Client: The target is a YwqJ-like deaminase from Actinomycetes, and the site is a set of strands with their neighboring loops. The binder is a nanobody, numbered sequentially rather than by an antibody scheme.

Target sequence: MAAPRMLPLTAGALLVNGTVHTHTSVRGDLAPNLHPVIRRFLDELPSGQRERFAGWCAEVVLLSDRLYEAEADGGSISPTQARSLLWGANVWVTRIREEGDPRDEEQQPPCRSCAALLDWLGVEGLA

Starting nanobody: QLQLQESGPGLVKPSETLSLTCTVSGGSITERYVLWGWIRQPPGKGLEWIGHILGGRYTHYNPSLENRVTISVDTSKNQFSLKLSSVTAADTAVYYCARVNHSLKNGLHRGQGTLVTVSS

Computed backbone of the complex, before any changes:
């Protein structure tokens, strides 16, 4: 069972070249199957930047999905190609809480791991 | 069912403010997790996301435009609007209003678009 029956914690939107992609965070015991470029970057982070659940974040899943989609016609995406594909994209992540909760729909800043990944890929938040 | 219709002047003079309204039918602009946004496509160029308002409450703008953009909502009319100040010829584009359900895959819906030309 990859995710519990509880609501996802966040919802994310990634704006790349005028196209919007959406995804929620993942809940559960099993990490999502992240694209190797993303997985390697996160695994190689210094221990002070490594968050236990970084791979479950909406922004990470969104980024991973873009890299897999770029491979749909064959070939593989290198780290240099990943940075080229995503550089200048924008991301927005929103908290999901029960209706009426004052934290519901608030912007969720990235954790340290996700912030490092976004920085490396040149992906920025919306103002 | 859900329909988004852009309205506003098709011609704007340089240095003035471009003003567009999106009228929404078949859904509420205060719906949870829905981004109501503006996209534009200059002639011969790609689409550019201008900004959005989330659930009728929180606005966010593309940083490249943030000093000139205001997005607002009129809940009584179920409308949201774009104002882009100090326009130049570079702002000539087809402008689209859009709905994105932030919590769902494949949540993008947009209007038919309206051409705005910036010309003296």
């Amino acid at each position: 069972m990859a995710a519990p029956r509880m609501l996802p914690l966040t919802a994310g939107a990634l704006l790349v070249n005028g196209t919007v992609h959406t995804h929620t965070s993942v809940r559960g015991d099993l990490a999502p199957n992240l694209h190797p470029v993303i997985r390697r970057f996160l695994d190689e982070l210094p221990s002070g930047q490594r968050e236990r659940f970084a791979g479950w974040c909406a922004e990470v899943v969104l980024l991973s999905d873009r890299l897999y989609e770029a491979e749909a016609d064959g070939g593989s995406i290198s780290p240099t190609q990943a940075r080229s594909l995503l550089w200048g994209a924008n991301v927005w992540v929103t908290r999901i809480r029960e209706e009426g909760d004052p934290r519901d729909e608030e912007q969720q800043p990235p954790c340290r791991s996700c912030a490092a990944l976004l920085d490396w890929l040149g992906v920025e938040g919306l103002a | 069912q859900l329909q988004l219709q852009e309205s506003g002047p098709g011609l704007v003079k340089p240095s003035e403010t471009l003003s567009l309204t999106c009228t929404v039918s078949g859904g509420s602009i205060t719906e949870r997790y829905v981004l109501w946004g503006w996209i534009r496509q200059p002639p011969g160029k790609g689409l550019e996301w201008i900004g959005h308002i989330l659930g009728g409450r929180y606005t966010h703008y593309n940083p490249s435009l943030e000093n000139r953009v205001t997005i607002s909502v009129d809940t009584s009319k179920n409308q949201f609007s774009l104002k882009l100040s100090s326009v130049t010829a570079a702002d000539t584009a087809v402008y689209y209003c859009a709905r994105v359900n932030h919590s769902l895959k494949n949540g993008l819906h947009r209007g038919q678009g309206t051409l705005v030309t910036v010309s003296s």

Consultant: Every structure here is a computed model, and every binding outcome is a prediction drawn from such models, not a measurement. Each step changes the nanobody and is compared with the current lead, the best design so far.

Client: In CDR1, L35 only grazes target A13. What does L35D do?

Consultant: It is expected to hurt, so leucine stays. The variant has no reliable pose, but burying a charge beside a nonpolar patch is probably costly.

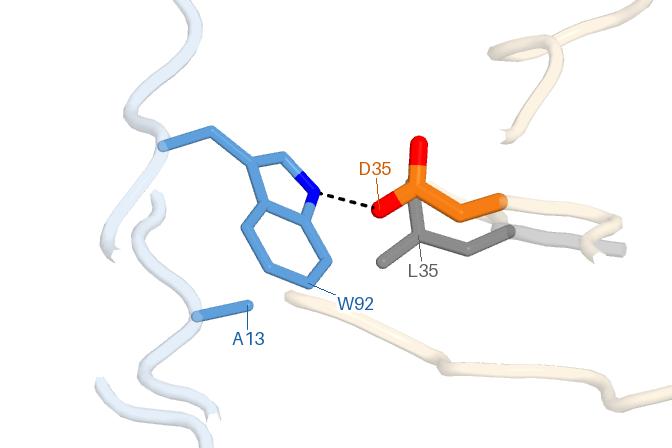
L35D near target A13 and W92, with the old side chain gray, the new one orange and target residues blue. The close-ups each come from a single predicted structure, whose polar contacts are dashed; the text goes by what most predictions agree on, which may be fewer bonds.

Client: R32, also in CDR1, forms a salt bridge with target D104, hydrogen-bonds to the R97 backbone and rests against E99. What about R32N?

Consultant: That ranks worse and is dropped. Its placement is uncertain, though a short, neutral asparagine presumably lacks the reach and charge that suit this acidic loop.

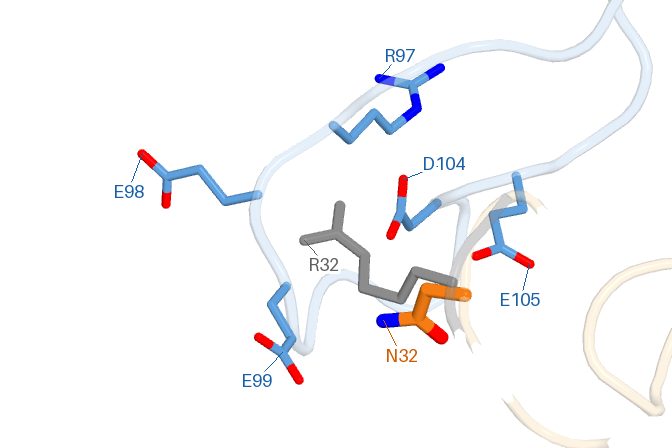
R32N beside target R97, E99 and D104.

Client: Suppose R32N comes with Y58R, replacing a CDR2 tyrosine that lies against target E105?

Consultant: The predicted loss is large, and no dependable pose emerges. Adding arginine at 58 apparently cannot make up for removing it at 32.

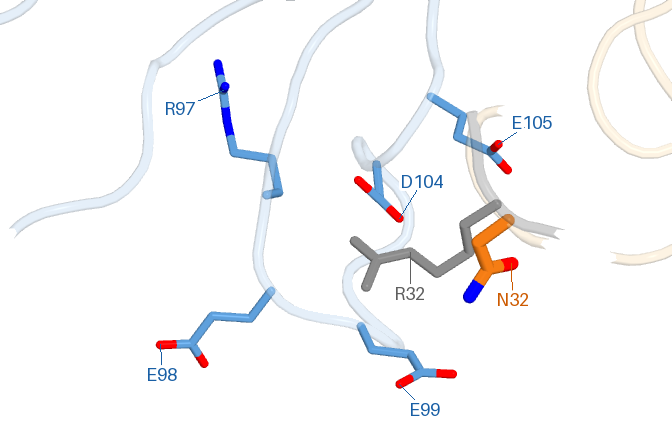
R32N near target R97, E99 and D104, with the variant laid onto the earlier design's pose.

Client: And Y58P alone, changing that same neighbor of target E105?

Consultant: It is predicted to impair binding, so tyrosine stays. The new contacts are unclear; proline may bend the backbone unfavorably here.

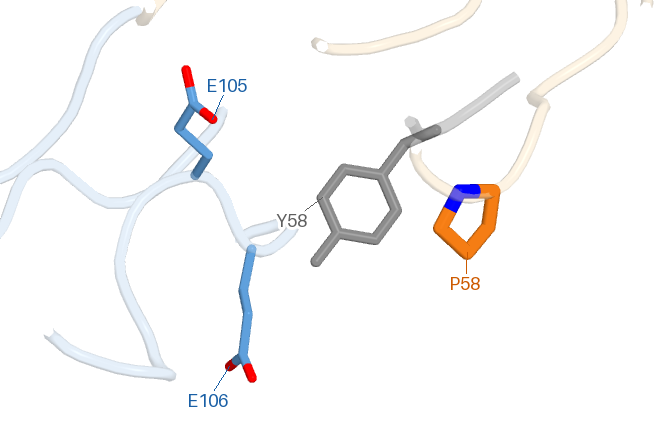
Y58P beside target E105 and E106.

Client: The next step pairs L35W, by target A13, with R57N in CDR2, where arginine forms a salt bridge with target E105. How does it rank?

Consultant: Far worse, leaving the starting design as the current lead. There is no trustworthy pose. Crowding by tryptophan and the loss of a positive charge are both plausible, and this pair cannot separate them.

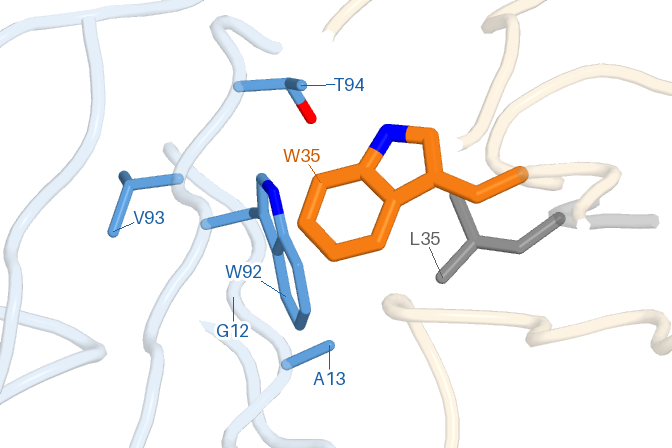
L35W near target A13, W92 and T94.

Client: H60 in CDR2 sits against target W92, L126 and A127. What happens with H60A?

Consultant: A large predicted gain makes this the current lead. Alanine touches the same residues, while new contacts appear elsewhere: binder L35 with target W92, binder W49 with target L126, and binder R32 with target E105. Removing the ring probably lets the surfaces settle closer together.

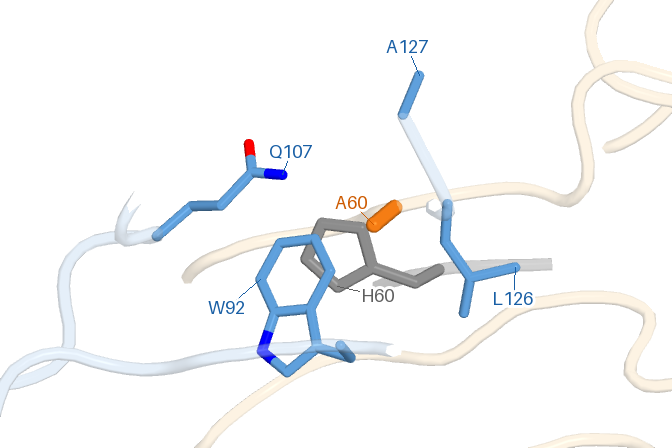
H60A among target W92, L126 and A127.

Client: With A60 in place, what about V100F in CDR3, where valine meets target V20?

Consultant: It is expected to hurt badly, so valine stays. Phenylalanine still meets target V20, and binder P63 now reaches target L126, but binder R32 loses target E105. The larger ring may shift the whole nanobody.

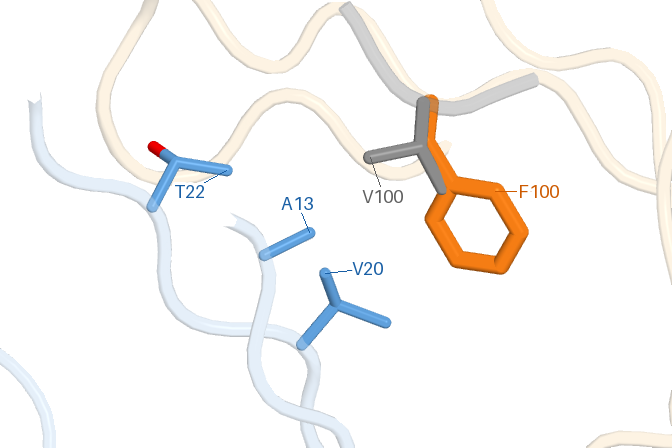
V100F near target A13, V20 and T22.

Client: H102 in CDR3 touches target A11, G12, A13 and T22 and hydrogen-bonds to T94. What if H102F is combined with R32E, at the salt bridge to target D104?

Consultant: The pair ranks far worse and cannot be placed reliably. Glutamate is likely repelled by the acidic loop, but the share due to phenylalanine is unknown. Neither swap is kept.

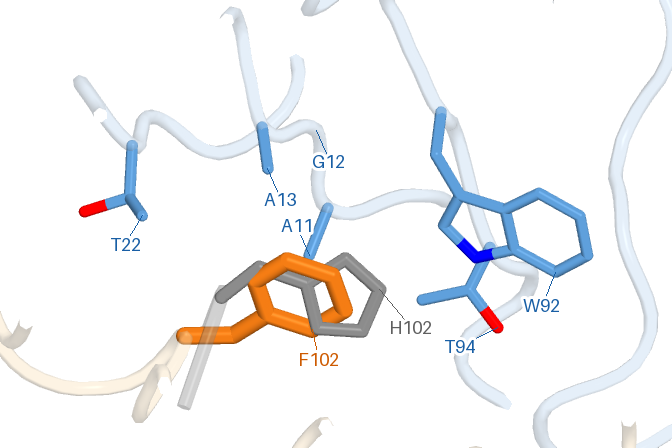
H102F near target A11, A13, T22 and T94.

Client: What about H102P alone, replacing that hydrogen-bond partner of target T94?

Consultant: It is predicted to improve binding and joins A60 in the current lead. Proline keeps target A11, G12 and A13 but gives up T22 and T94. Binder W49 also loses target V20, and binder L54 loses target T94. The contacts do not explain the gain; perhaps proline stiffens CDR3 in a useful shape.

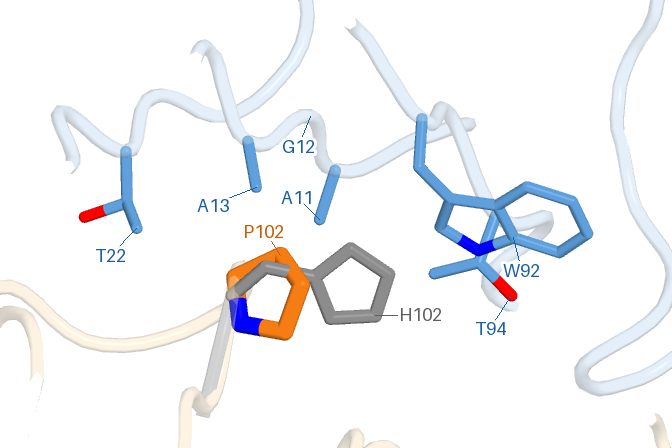
H102P beside target A11, G12, A13 and T94.

Client: R32 now engages target R97, E99, D104 and E105. How does R32N fare in this setting?

Consultant: It brings a large predicted loss, with no clear pose. The swaps at 60 and 102 do not seem to make this arginine dispensable, and it stays.

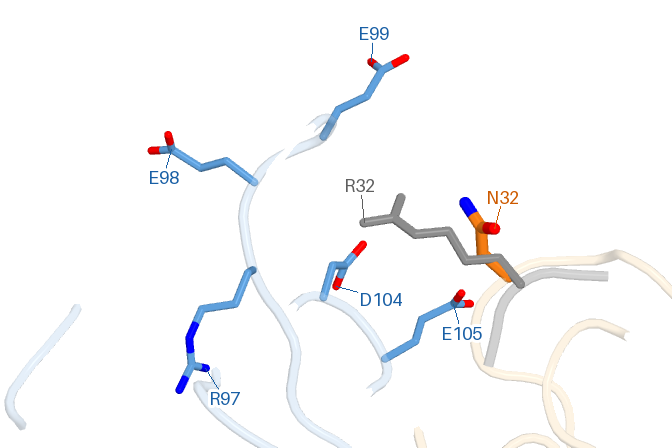
R32N near target R97, E99, D104 and E105.

Client: Take Y58N with P102H. The tyrosine contacts target E105, and the proline covers target A11 through A13. What follows?

Consultant: Together they rank far worse and are set aside. N58 hydrogen-bonds to the backbone of target E105, H102 regains its bond to target T94, and binder R57 bonds to the backbone of target D104, while binder R32 loses target E105. Undoing the proline probably contributes, and extra hydrogen bonds do not guarantee a better rank.

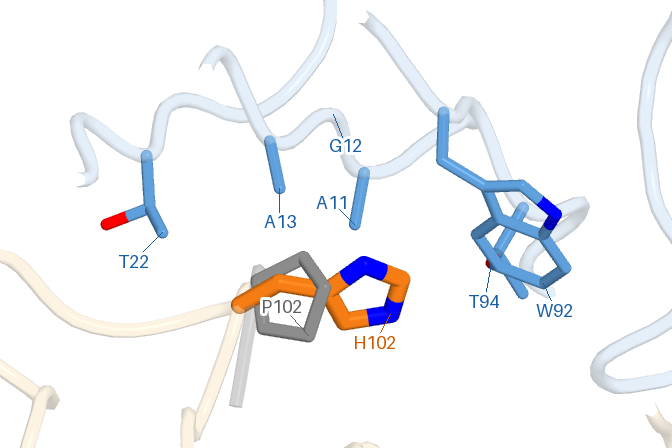
P102H near target A11, T22 and T94.

Client: And Y58N with L35A, where the old side chains lean on target E105 and W92, respectively?

Consultant: That combination is expected to help, and both swaps enter the current lead. A35 still touches target W92, while N58 only brushes target D104 through E106. Binder A60 loses target W92, but framework W49 now lies against target W92 and N90, with a backbone hydrogen bond to N90. A smaller residue at 35 may make room for this, though neither swap can be credited alone.

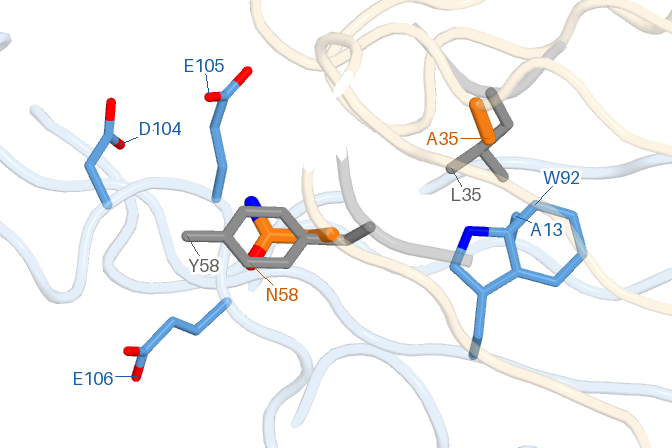
Y58N and L35A with target A13, W92 and D104 through E106.

Client: Would glutamine, in R32Q, stand in for arginine against target R97, E99, D104 and E105?

Consultant: The result is a predicted loss, so R32 remains. Glutamine makes only a hydrogen bond to target D104, suggesting that polarity alone cannot replace arginine's charge and length.

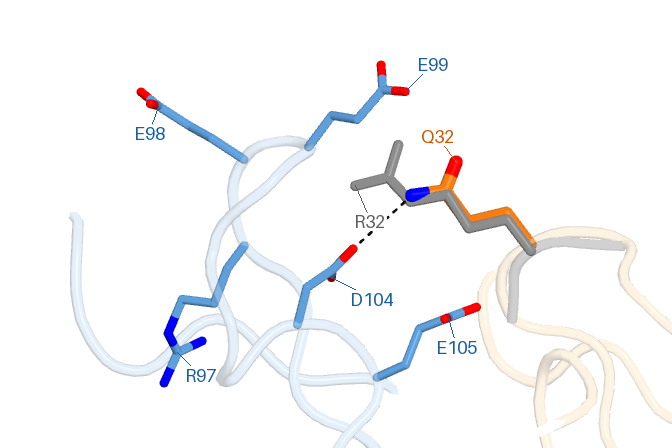
R32Q beside target R97, E99, D104 and E105.

Client: A35 rests on target W92. What does A35V do?

Consultant: It is predicted to impair binding sharply, and alanine stays. Valine hardly touches target W92. Binder R32 loses target E105, binder R57 loses its bond to target D104, and binder A60 loses target L126. Branching close to the backbone may disturb the fit well beyond this position.

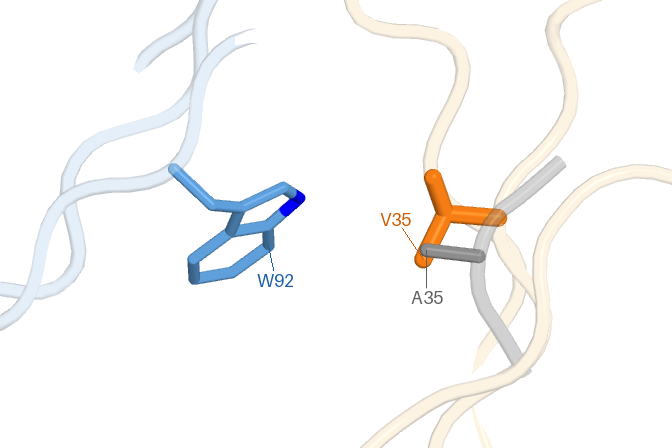
A35V next to target W92.

Client: How about R32T with N58L? The arginine pairs with target D104, and the asparagine skims the same loop.

Consultant: They are expected to hurt greatly, and neither is kept. The pose is uncertain. Losing arginine is a likely cause, given the other swaps at 32, while leucine's effect cannot be isolated.

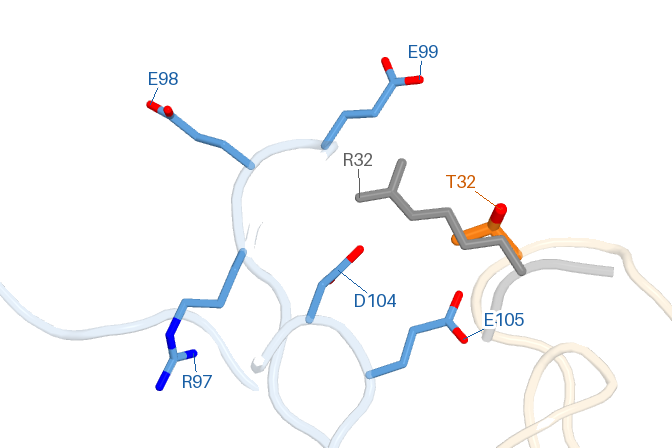
R32T near target R97, E99 and D104.

Client: A60 contacts target L126. What is the prediction for A60L?

Consultant: It ranks far worse, so A60 stays. Leucine reaches target Q107 and A127 as well as L126, but binder W49 loses its backbone hydrogen bond to target N90. Like histidine, it probably props the surfaces apart.

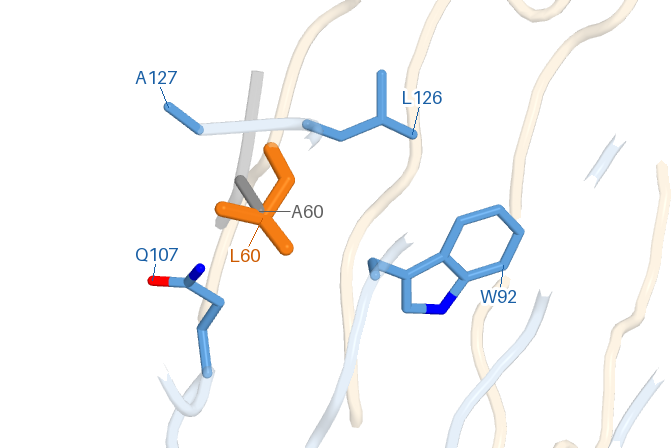
A60L among target W92, Q107, L126 and A127.

Client: R57 has a salt bridge to target E105 and a hydrogen bond to the D104 backbone. What about R57Y?

Consultant: A large predicted loss keeps arginine in place. Tyrosine makes only glancing contact with those residues, and binder A35 loses target W92. The acidic loop seems to favor a positive charge here too.

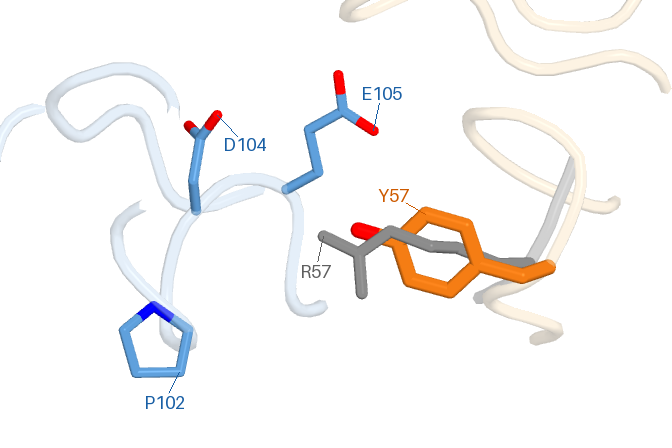
R57Y near target P102, D104 and E105.

Client: H52 in CDR2 lies against target W92. How does H52Y fare?

Consultant: It is expected to hurt severely and is dropped. Without a reliable pose the cause is unclear, but tyrosine may be too large for the space.

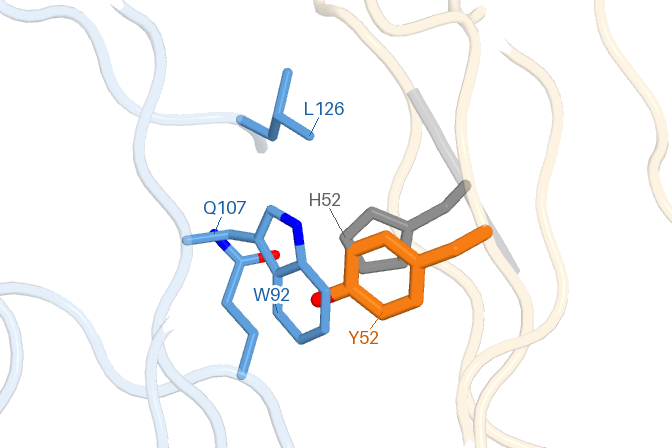
H52Y near target W92, Q107 and L126.

Client: Which design ranks best overall?

Consultant: The one carrying L35A, Y58N, H60A and H102P. It ranks far better than the start, and its interface is modeled with confidence, though whether it really binds is unknown.

Its sequence: QLQLQESGPGLVKPSETLSLTCTVSGGSITERYVAWGWIRQPPGKGLEWIGHILGGRNTAYNPSLENRVTISVDTSKNQFSLKLSSVTAADTAVYYCARVNPSLKNGLHRGQGTLVTVSS

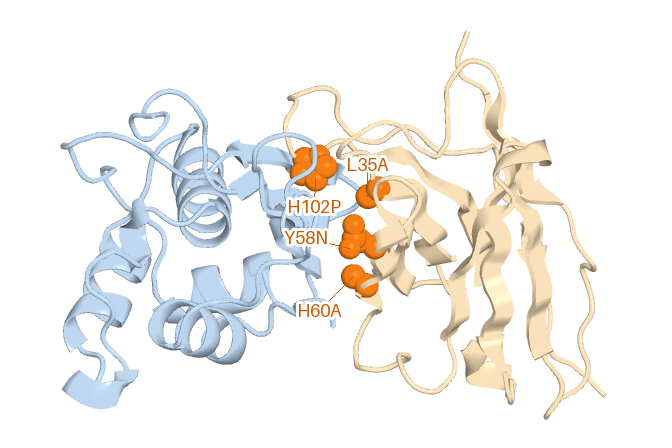
The whole final complex, with the target pale blue, the binder pale orange and side chains that differ from the start as orange spheres.

Client: So what does this target want from a binder?

Consultant: At the target's acidic loop, the predictions favor arginine at binder positions 32 and 57, paired with target D104 and E105. Binder Y33 adds hydrogen bonds to that loop, although no swap tests it.

Around target W92 and L126, they favor alanine at binder positions 35 and 60 and histidine at 52, with framework W49 lying against the target. In CDR3, they favor a compact valine at 100 facing target V20, and proline at 102 over target A11 through A13. Asparagine is accommodated at 58, but its own benefit is unproven.

The predictions argue against replacing either arginine with a neutral or acidic residue, adding bulk at 52, 60 or 100, putting aspartate or valine at 35, or putting proline at 58. The pattern they favor is long, positive side chains toward the acidic loop and compact ones against the strands.